The surface we are looking at belongs to UPF0225 protein BIY45_12090, from Pseudomonadota. Our antibody Fv covers a patch made mostly of strands and loops, where charged and hydrophobic side chains lie side by side.

Here is the target: MSPSDPCPCGLPHPYAACCGRFHAGEAAPDAEALMRSRYSAYVKQLPEYLLASWHPDTRPETLSLDEPAGQRTRWLGLTVHEHSKGDPDHAQVRFTARYRIGGGSAVKMQEHSRFVRLDGRWFYLDAFP

And here is the starting antibody: VH: QVQLQESGAGLVKPSETLSLTCGVAGGSISYHTWSWIRQPPGKGLEWIGEINFDGITNYNPSLKSRVTISVDTSKSQFSLKLSSVTAADTAVYYCARIQIIRGAGRTLRYWGQGTLVTVSS VL: DIQMTQSPSILSASVGDRVTITCRASQSIGLALAWYQQKPGKAPTLVIYDAFRLASGVPSRFSGTESGTEFTLTISSLQPDDFATYYCQQSNSGPYTFGQGTKLEIK

Computed backbone of the complex, before any changes:
Amino acid sequence: MSPSDPCPCGLPHPYAACCGRFHAGEAAPDAEALMRSRYSAYVKQLPEYLLASWHPDTRPETLSLDEPAGQRTRWLGLTVHEHSKGDPDHAQVRFTARYRIGGGSAVKMQEHSRFVRLDGRWFYLDAFP
Amino acid sequence: QVQLQESGAGLVKPSETLSLTCGVAGGSISYHTWSWIRQPPGKGLEWIGEINFDGITNYNPSLKSRVTISVDTSKSQFSLKLSSVTAADTAVYYCARIQIIRGAGRTLRYWGQGTLVTVSS
Amino acid sequence: DIQMTQSPSILSASVGDRVTITCRASQSIGLALAWYQQKPGKAPTLVIYDAFRLASGVPSRFSGTESGTEFTLTISSLQPDDFATYYCQQSNSGPYTFGQGTKLEIK
């Protein structure tokens, strides 16, 4: 995928001017931007970014995005429904991601995610049940 | 590594309340979701419910009227109460911590050793 | 509630065999499927998450597949340590139901 390609996150910007900034080290300005950048990181297979943007207390020990032949994830899109803040350092994002595994049917993943800001940077914390 | 340990009475009389505590060591109780699972002797696993660090709960509907899960962050513990027990509630009870990966990948990554609770007169 | 149906209930096999255990969801659960291994007197341990991803420390002879609502756990060359009971669990929507289990026994 070239840097001039549309950003996977669905905003009407080239990747390099959108989520690519955050993947290169720029801090996301809010939880929605972080969530969009994490979706794009799944699309672009960036496990180091996913781990680095994960809250230290909830982060998995390891993360592999490797997929068996014939079972690769094809990400179909992201819809952000709601971005809400409780206070300056806590936020929530409700979204739907669509994807397909191999030749299977399209599937929707709905999530209500929580984010926390530590020392000026946003981190993914977890999701409501 | 986080370590979980169930504790509580191993024998409970019918109609009384089953009460268990899960102690959490080697990790923070903050920012996690904690779960209870049970397994009747010789049978399969049944998810009971979960609680996050904010106190928000999600219970198995089959048990919802009788179950309470709570967290005490100052003691690094979370607990299960199951009221009005019968012999059908005899099981090994496990506590566990949930790991979330990819939003849909909620897994029971860390388990306690389990404790048998027998409901009998 | 999403029902998870495992088959077979009991599977007899020998060391070195290739074995496959199947779990079928009553409705779509995407990738929200985990496999657990349980030995007698012990707590379950995670084997597979997201339908096909190995948990940390799990040998590569274990693999998972997904086809619609049908999921499999395969052990390519059975070892003595693999004789146990296996459970699938969906985490797509509460209650987070388990399959009824498959006991893998030595033949």
């Amino acid at each position: 995928m070239s840097p001039s390609d549309p950003c996977p996150c669905g905003l009407p910007h080239p990747y390099a001017a959108c989520c690519g900034r955050f993947h290169a080290g720029e801090a996301a300005p809010d939880a929605e931007a972080l969530m969009r950048s994490r979706y794009s990181a799944y699309v672009k297979q960036l496990p180091e970014y996913l781990l680095a943007s994960w809250h230290p207390d909830t982060r998995p020990e390891t993360l592999s995005l490797d997929e068996p032949a014939g079972q690769r994830t094809r990400w179909l899109g992201l819809t952000v429904h709601e971005h809400s803040k409780g206070d300056p350092d806590h936020a929530q994002v409700r979204f739907t991601a669509r994807y397909r595994i191999g030749g299977g049917s399209a599937v929707k993943m709905q999530e209500h995610s929580r984010f926390v800001r530590l020392d000026g940077r946003w981190f993914y914390l977890d999701a409501f049940p | 590594q986080v370590q979980l340990q169930e504790s509580g009475a191993g024998l409970v009389k019918p109609s009384e309340t089953l009460s268990l505590t899960c102690g959490v060591a080697g990790g923070s109780i903050s920012y996690h979701t904690w779960s209870w699972i049970r397994q009747p002797p010789g049978k399969g696993l049944e998810w009971i419910g979960e609680i996050n660090f904010d106190g928000i709960t999600n219970y198995n509907p089959s048990l919802k009227s009788r179950v309470t899960i709570s967290v005490d962050t100052s003691k690094s513990q979370f607990s299960l109460k199951l009221s009005s027990v019968t012999a059908a509630d005899t099981a090994v009870y496990y506590c566990a911590r949930i790991q979330i990966i990819r939003g849909a990948g909620r897994t029971l990554r860390y388990w306690g050793q389990g404790t048998l609770v027998t409901v009998s007169s | 509630d999403i029902q998870m149906t495992q088959s077979p209930s009991i599977l007899s096999a020998s060391v070195g065999d290739r074995v496959t255990i199947t779990c079928r969801a009553s409705q779509s659960i995407g990738l929200a499927l985990a496999w657990y291994q349980q030995k007698p007197g012990k707590a379950p341990t995670l084997v597979i998450y997201d339908a096909f991803r190995l948990a940390s420390g799990v040998p590569s002879r274990f693999s998972g597949t997904e086809s619609g609502t049908e999921f499999t756990l395969t052990i390519s060359s059975l070892q003595p340590d693999d004789f146990a009971t296996y459970y699938c669990q969906q985490s797509n929507s509460g209650p987070y139901t388990f399959g009824q289990g498959t006991k893998l026994e030595i033949k």

Every structure and binding outcome you will meet is a computational prediction, and none comes from an assay. Residues are numbered sequentially along each chain, without an antibody numbering scheme.

At the outset, the heavy-chain loops reach target D57, R114 and F128, among others, while the light-chain loops lie against target E67, P68 and Y99. A script chooses the mutations, and we compare each variant with the parent sequence, meaning the best design so far.

## Light-chain G94Y

Versus the parent sequence, the light-chain G94Y variant is probably the weaker binder. This CDR-L3 glycine has no lasting contact with the target. Tyrosine adds bulk and restricts the backbone, but the variant cannot be placed reliably on the target, so the cause stays open.

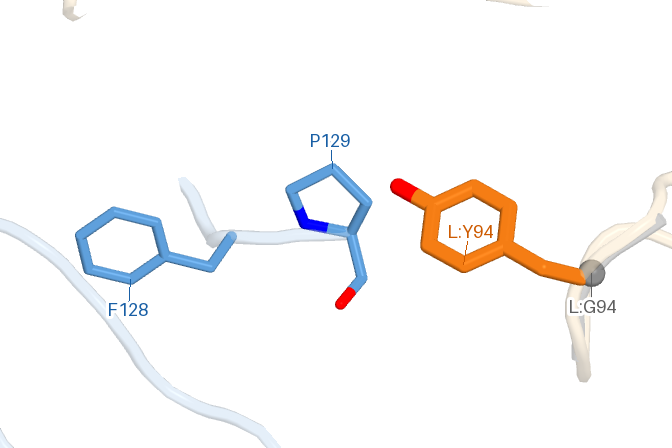
Light-chain G94Y, laid onto the parent's pose, with the old residue in gray, the new in orange, and target F128 and P129 in blue. Only one of the repeated predictions is pictured each time, with dashes for its possible hydrogen bonds; the text counts only contacts that most of the models share.

## Light-chain F52Y

For light-chain F52Y, predicted binding heads sharply downward. In CDR-L2, the phenylalanine rests against target E67 and P68; with tyrosine, no dependable complex emerges. The only addition is a hydroxyl, so we might infer that this spot lacks the room or a hydrogen-bonding partner for it.

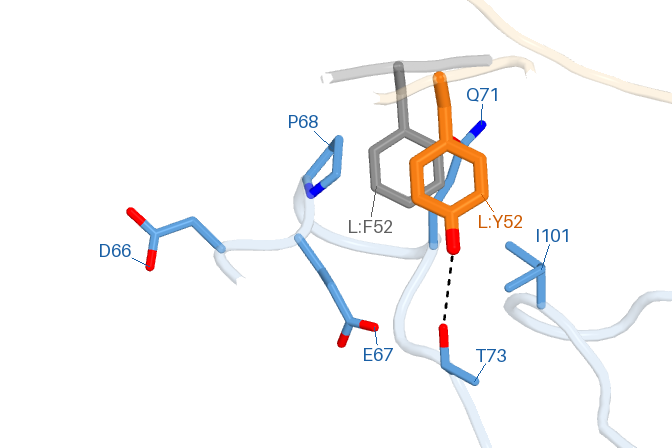
Light-chain F52Y among target residues including E67, P68, Q71 and I101.

## Heavy-chain I56A

The sequence containing heavy-chain I56A is predicted to bind far more loosely. This CDR-H2 isoleucine leans on the ring of target F128. The variant's position is uncertain, but alanine is plausibly too short to keep that hydrophobic contact.

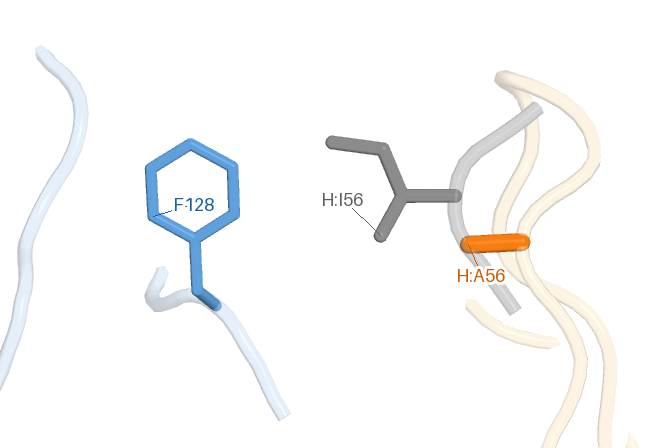
Heavy-chain I56A beside target F128.

## Heavy-chain H32N+R102Y

Against the parent sequence, heavy-chain H32N+R102Y is expected to be the weaker binder. The CDR-H1 histidine hydrogen-bonds to the backbone of target D57 and touches T58, while the CDR-H3 arginine lies against target Y42. With simultaneous mutations and no trustworthy structure, we cannot assign blame from this variant.

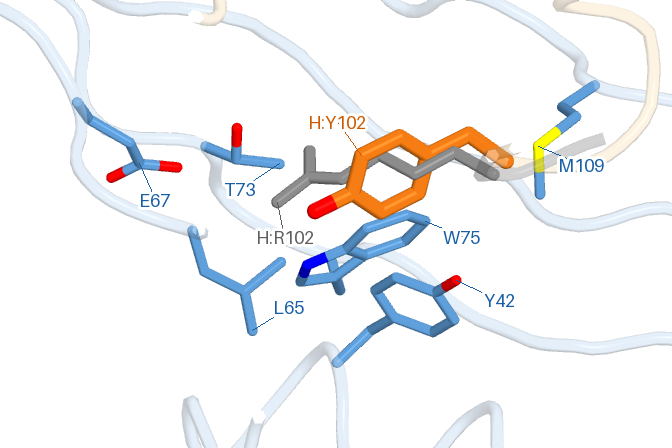
Heavy-chain R102Y with nearby target residues including Y42, L65 and E67.

## Heavy-chain D54Q

With heavy-chain D54Q, the direction of computed binding is steeply down. The CDR-H2 aspartate forms a salt bridge with target R114. Glutamine is polar but neutral, so the lost charge is a likely explanation, although the variant gives us no reliable geometry to inspect. Our parent is still the starting sequence.

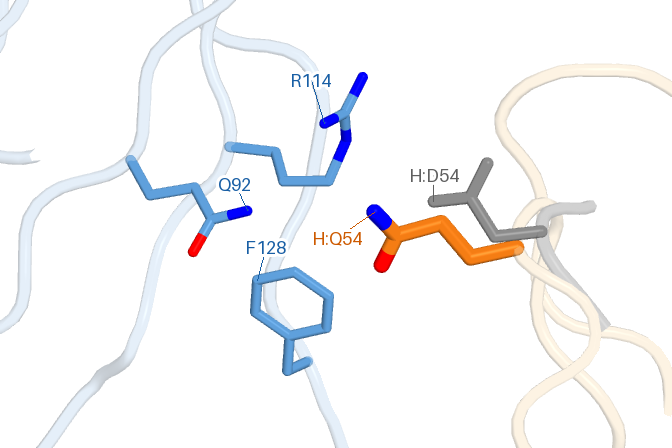
Heavy-chain D54Q with target Q92, R114 and F128.

## Heavy-chain N52D

The sequence carrying heavy-chain N52D is predicted to bind more tightly. Here in CDR-H2, asparagine only grazes target R114 and F128, whereas aspartate makes a salt bridge with R114. The shape hardly changes, which suggests that the gain comes from placing more negative charge beside the arginine. This becomes the parent sequence.

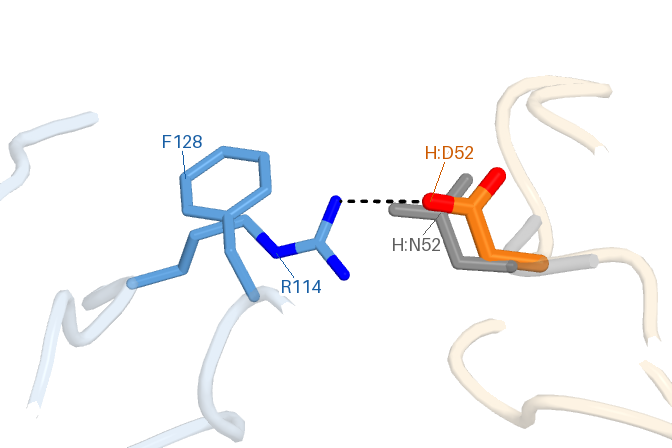
Heavy-chain N52D next to target R114 and F128.

## Heavy-chain H32N

Compared with that parent, the heavy-chain H32N variant is modelled as the stronger binder. Asparagine keeps the hydrogen bond to the target D57 backbone and gives up histidine's packing against T58. Nearby, heavy-chain S28 now touches and hydrogen-bonds to target D57, although light-chain R53 loses its bond to the target S64 backbone.

Perhaps the smaller residue lets CDR-H1 settle closer. The result also casts suspicion on heavy-chain R102Y in the earlier pair, though the parent differs. We carry H32N forward.

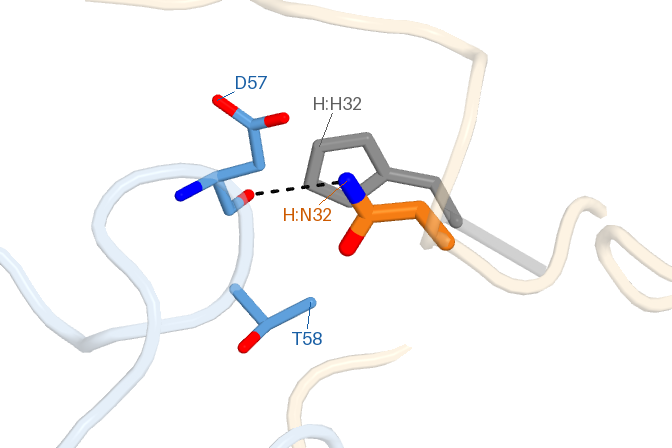
Heavy-chain H32N beside target D57 and T58.

## Light-chain G94Y on the current parent

Put light-chain G94Y into this background, and predicted binding moves downward. Where glycine has no stable partner, tyrosine reaches target P129. Heavy-chain I101 also gains contact with target L63, and heavy-chain Y110 bonds to the target E61 backbone. But the salt bridge from heavy-chain D52 to target R114 disappears, which may outweigh those gains. The parent stays.

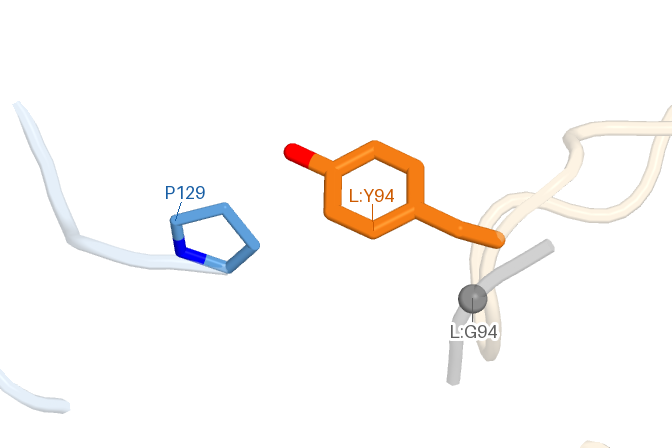
Light-chain G94Y beside target P129.

## Light-chain A55L

With light-chain A55L, the antibody is expected to bind about as tightly as before. Neither alanine nor leucine engages the target steadily from this CDR-L2 position. Around it, light-chain L31, F52 and R53 gain contacts with target I101, P68 and the L65 backbone, respectively, while light-chain S56 loses a hydrogen bond to target T62. These shifts seem to balance, and we keep alanine.

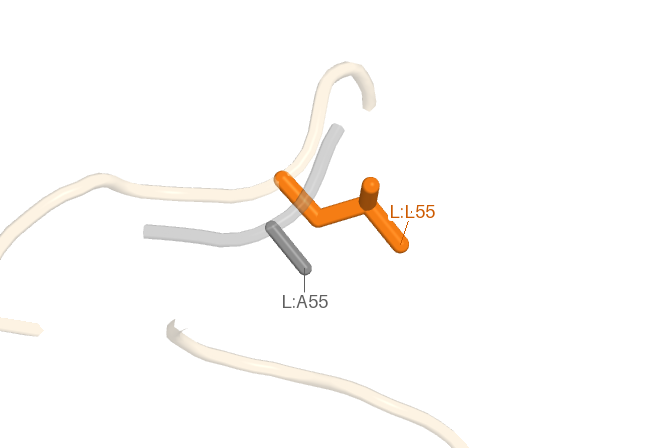
Light-chain A55L, with no target residue near enough to draw.

## Heavy-chain Q99W+I100N

Next to the parent sequence, heavy-chain Q99W+I100N is predicted to be much the weaker binder. In CDR-H3, the glutamine hydrogen-bonds to the target T58 backbone and touches P60, and the isoleucine sits against target A127. The variant has no convincing bound arrangement. Tryptophan may crowd the site, asparagine may spoil a hydrophobic contact, or both.

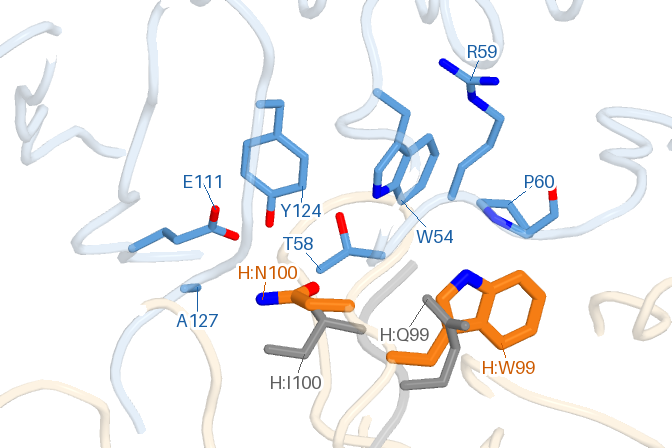
Heavy-chain Q99W+I100N amid target residues including W54, T58, P60 and A127.

## Heavy-chain D54E + light-chain G94Y

For heavy-chain D54E + light-chain G94Y, the predicted direction of binding is upward. Glutamate preserves aspartate's salt bridge to target R114, and tyrosine adds packing against target P129. CDR-H3 contacts shift too: heavy-chain I100 gains target W54, and heavy-chain R102 gains target L65 and a salt bridge to E67, while heavy-chain I101 loses its hold on target Y42, W54 and P60.

Notice that heavy-chain D52 keeps its salt bridge this time. The longer glutamate may help accommodate the tyrosine, but we never see D54E alone, so the credit goes to the pair. Both enter the parent sequence.

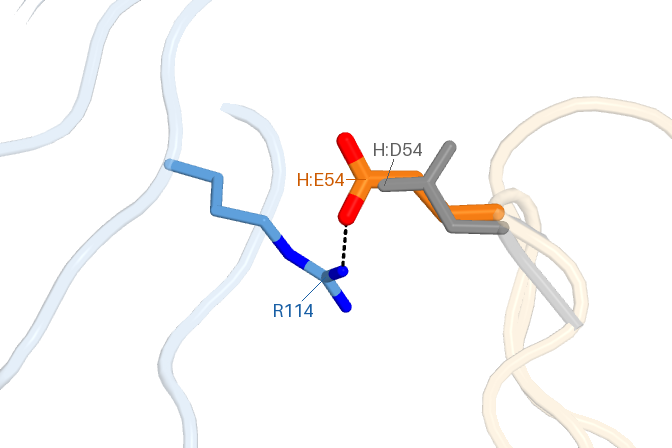
Heavy-chain D54E beside target R114.

## Heavy-chain G103V + light-chain R53N

The sequence containing heavy-chain G103V + light-chain R53N is computed to bind more loosely. In CDR-H3, glycine's backbone hydrogen bond to target Y42 gives way to valine packing against target Y42, W75 and M109. In CDR-L2, arginine's salt bridge to target E67 and hydrogen bond to T73 are exchanged for an asparagine bond to the target D66 backbone. The lost polar contacts may matter more than the added packing, but we cannot separate the mutations, and keep neither.

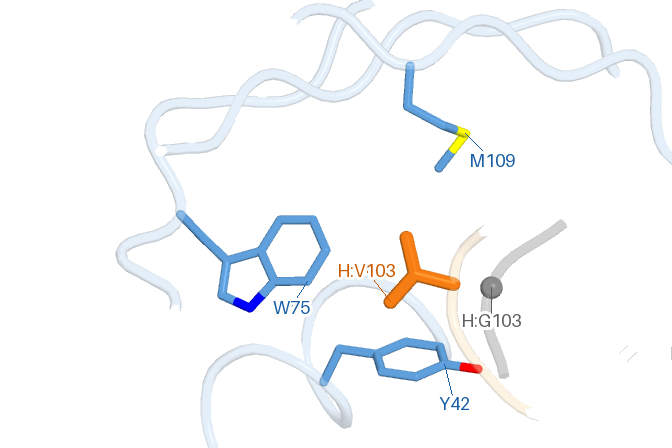
Heavy-chain G103V with target Y42, W75 and M109.

## Light-chain Y94K

Versus the parent sequence, light-chain Y94K is predicted to be the weaker binder. Like tyrosine, lysine touches target P129, and it even hydrogen-bonds to that backbone. Heavy-chain contacts around target F128 and P129 also grow. Farther away, however, heavy-chain I100 loses target W54, and heavy-chain R102 loses target L65 and E67. The local gain seems to come at the expense of CDR-H3, so tyrosine stays.

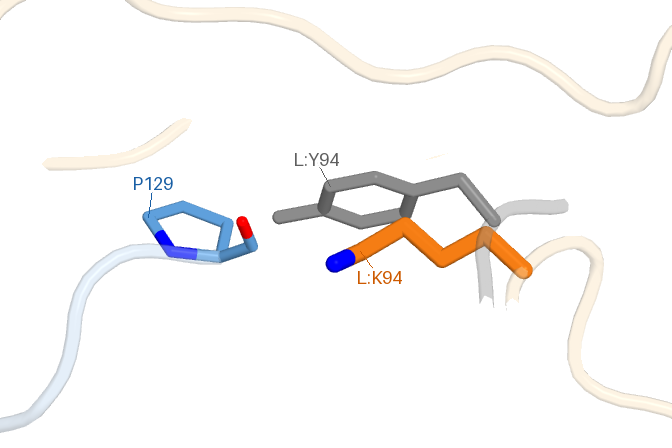
Light-chain Y94K beside target P129.

## Heavy-chain S30R+I101L

With heavy-chain S30R+I101L, predicted binding stays roughly level. Serine and arginine alike only brush target D57 from CDR-H1, and isoleucine and leucine alike only skim target W54, P60 and L63 from CDR-H3. Such marginal contacts probably leave little to gain or lose. The parent is unchanged.

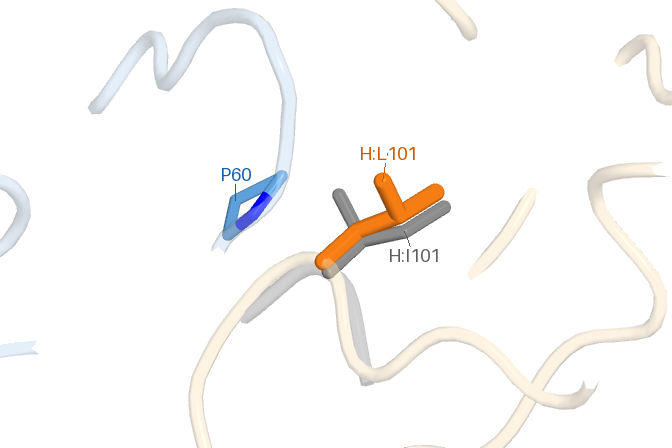
Heavy-chain I101L near target P60.

## What the predictions favor

The best design overall carries heavy-chain H32N+N52D+E54 in place of the original histidine, asparagine and aspartate, together with light-chain G94Y. It is predicted to bind far better than the start, and its interface is modelled with confidence.

Here is its sequence: VH: QVQLQESGAGLVKPSETLSLTCGVAGGSISYNTWSWIRQPPGKGLEWIGEIDFEGITNYNPSLKSRVTISVDTSKSQFSLKLSSVTAADTAVYYCARIQIIRGAGRTLRYWGQGTLVTVSS VL: DIQMTQSPSILSASVGDRVTITCRASQSIGLALAWYQQKPGKAPTLVIYDAFRLASGVPSRFSGTESGTEFTLTISSLQPDDFATYYCQQSNSYPYTFGQGTKLEIK

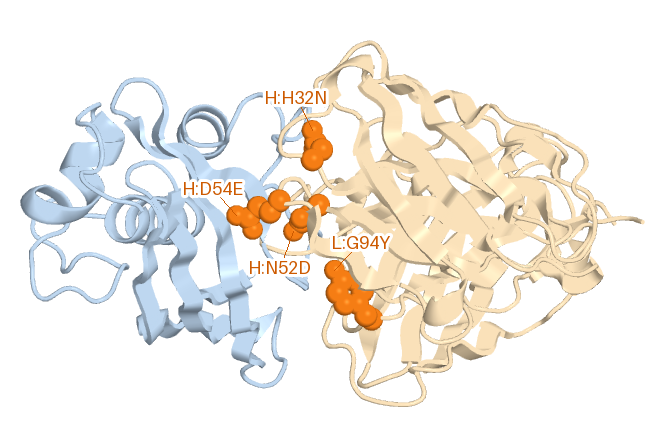
The whole complex, with the target in pale blue, the antibody in pale orange, and side chains that differ from the start as orange spheres.

So what does this target want? The predictions favor acidic side chains facing target R114, here heavy-chain D52 and E54, and basic ones facing target E67, here heavy-chain R102 and light-chain R53. Along target D57 and T58, they favor modestly sized hydrogen-bonding partners: heavy-chain S28, N32 and Q99.

Hydrophobic packing completes the modelled interface. Heavy-chain Y31 and F53 cover target L125, heavy-chain I100 meets target W54 and A127, and light-chain F52 rests on target P68. Light-chain Y94 suits target P129, but beats glycine only in the company of heavy-chain E54.

The predictions argue against neutralizing heavy-chain position 54, trimming heavy-chain I56 to alanine, or adding a hydroxyl to light-chain F52. Paired mutations suggest, less directly, leaving heavy-chain Q99, I100, R102 and G103 and light-chain R53 alone. And be wary of any new contact that costs a salt bridge to target R114 or E67.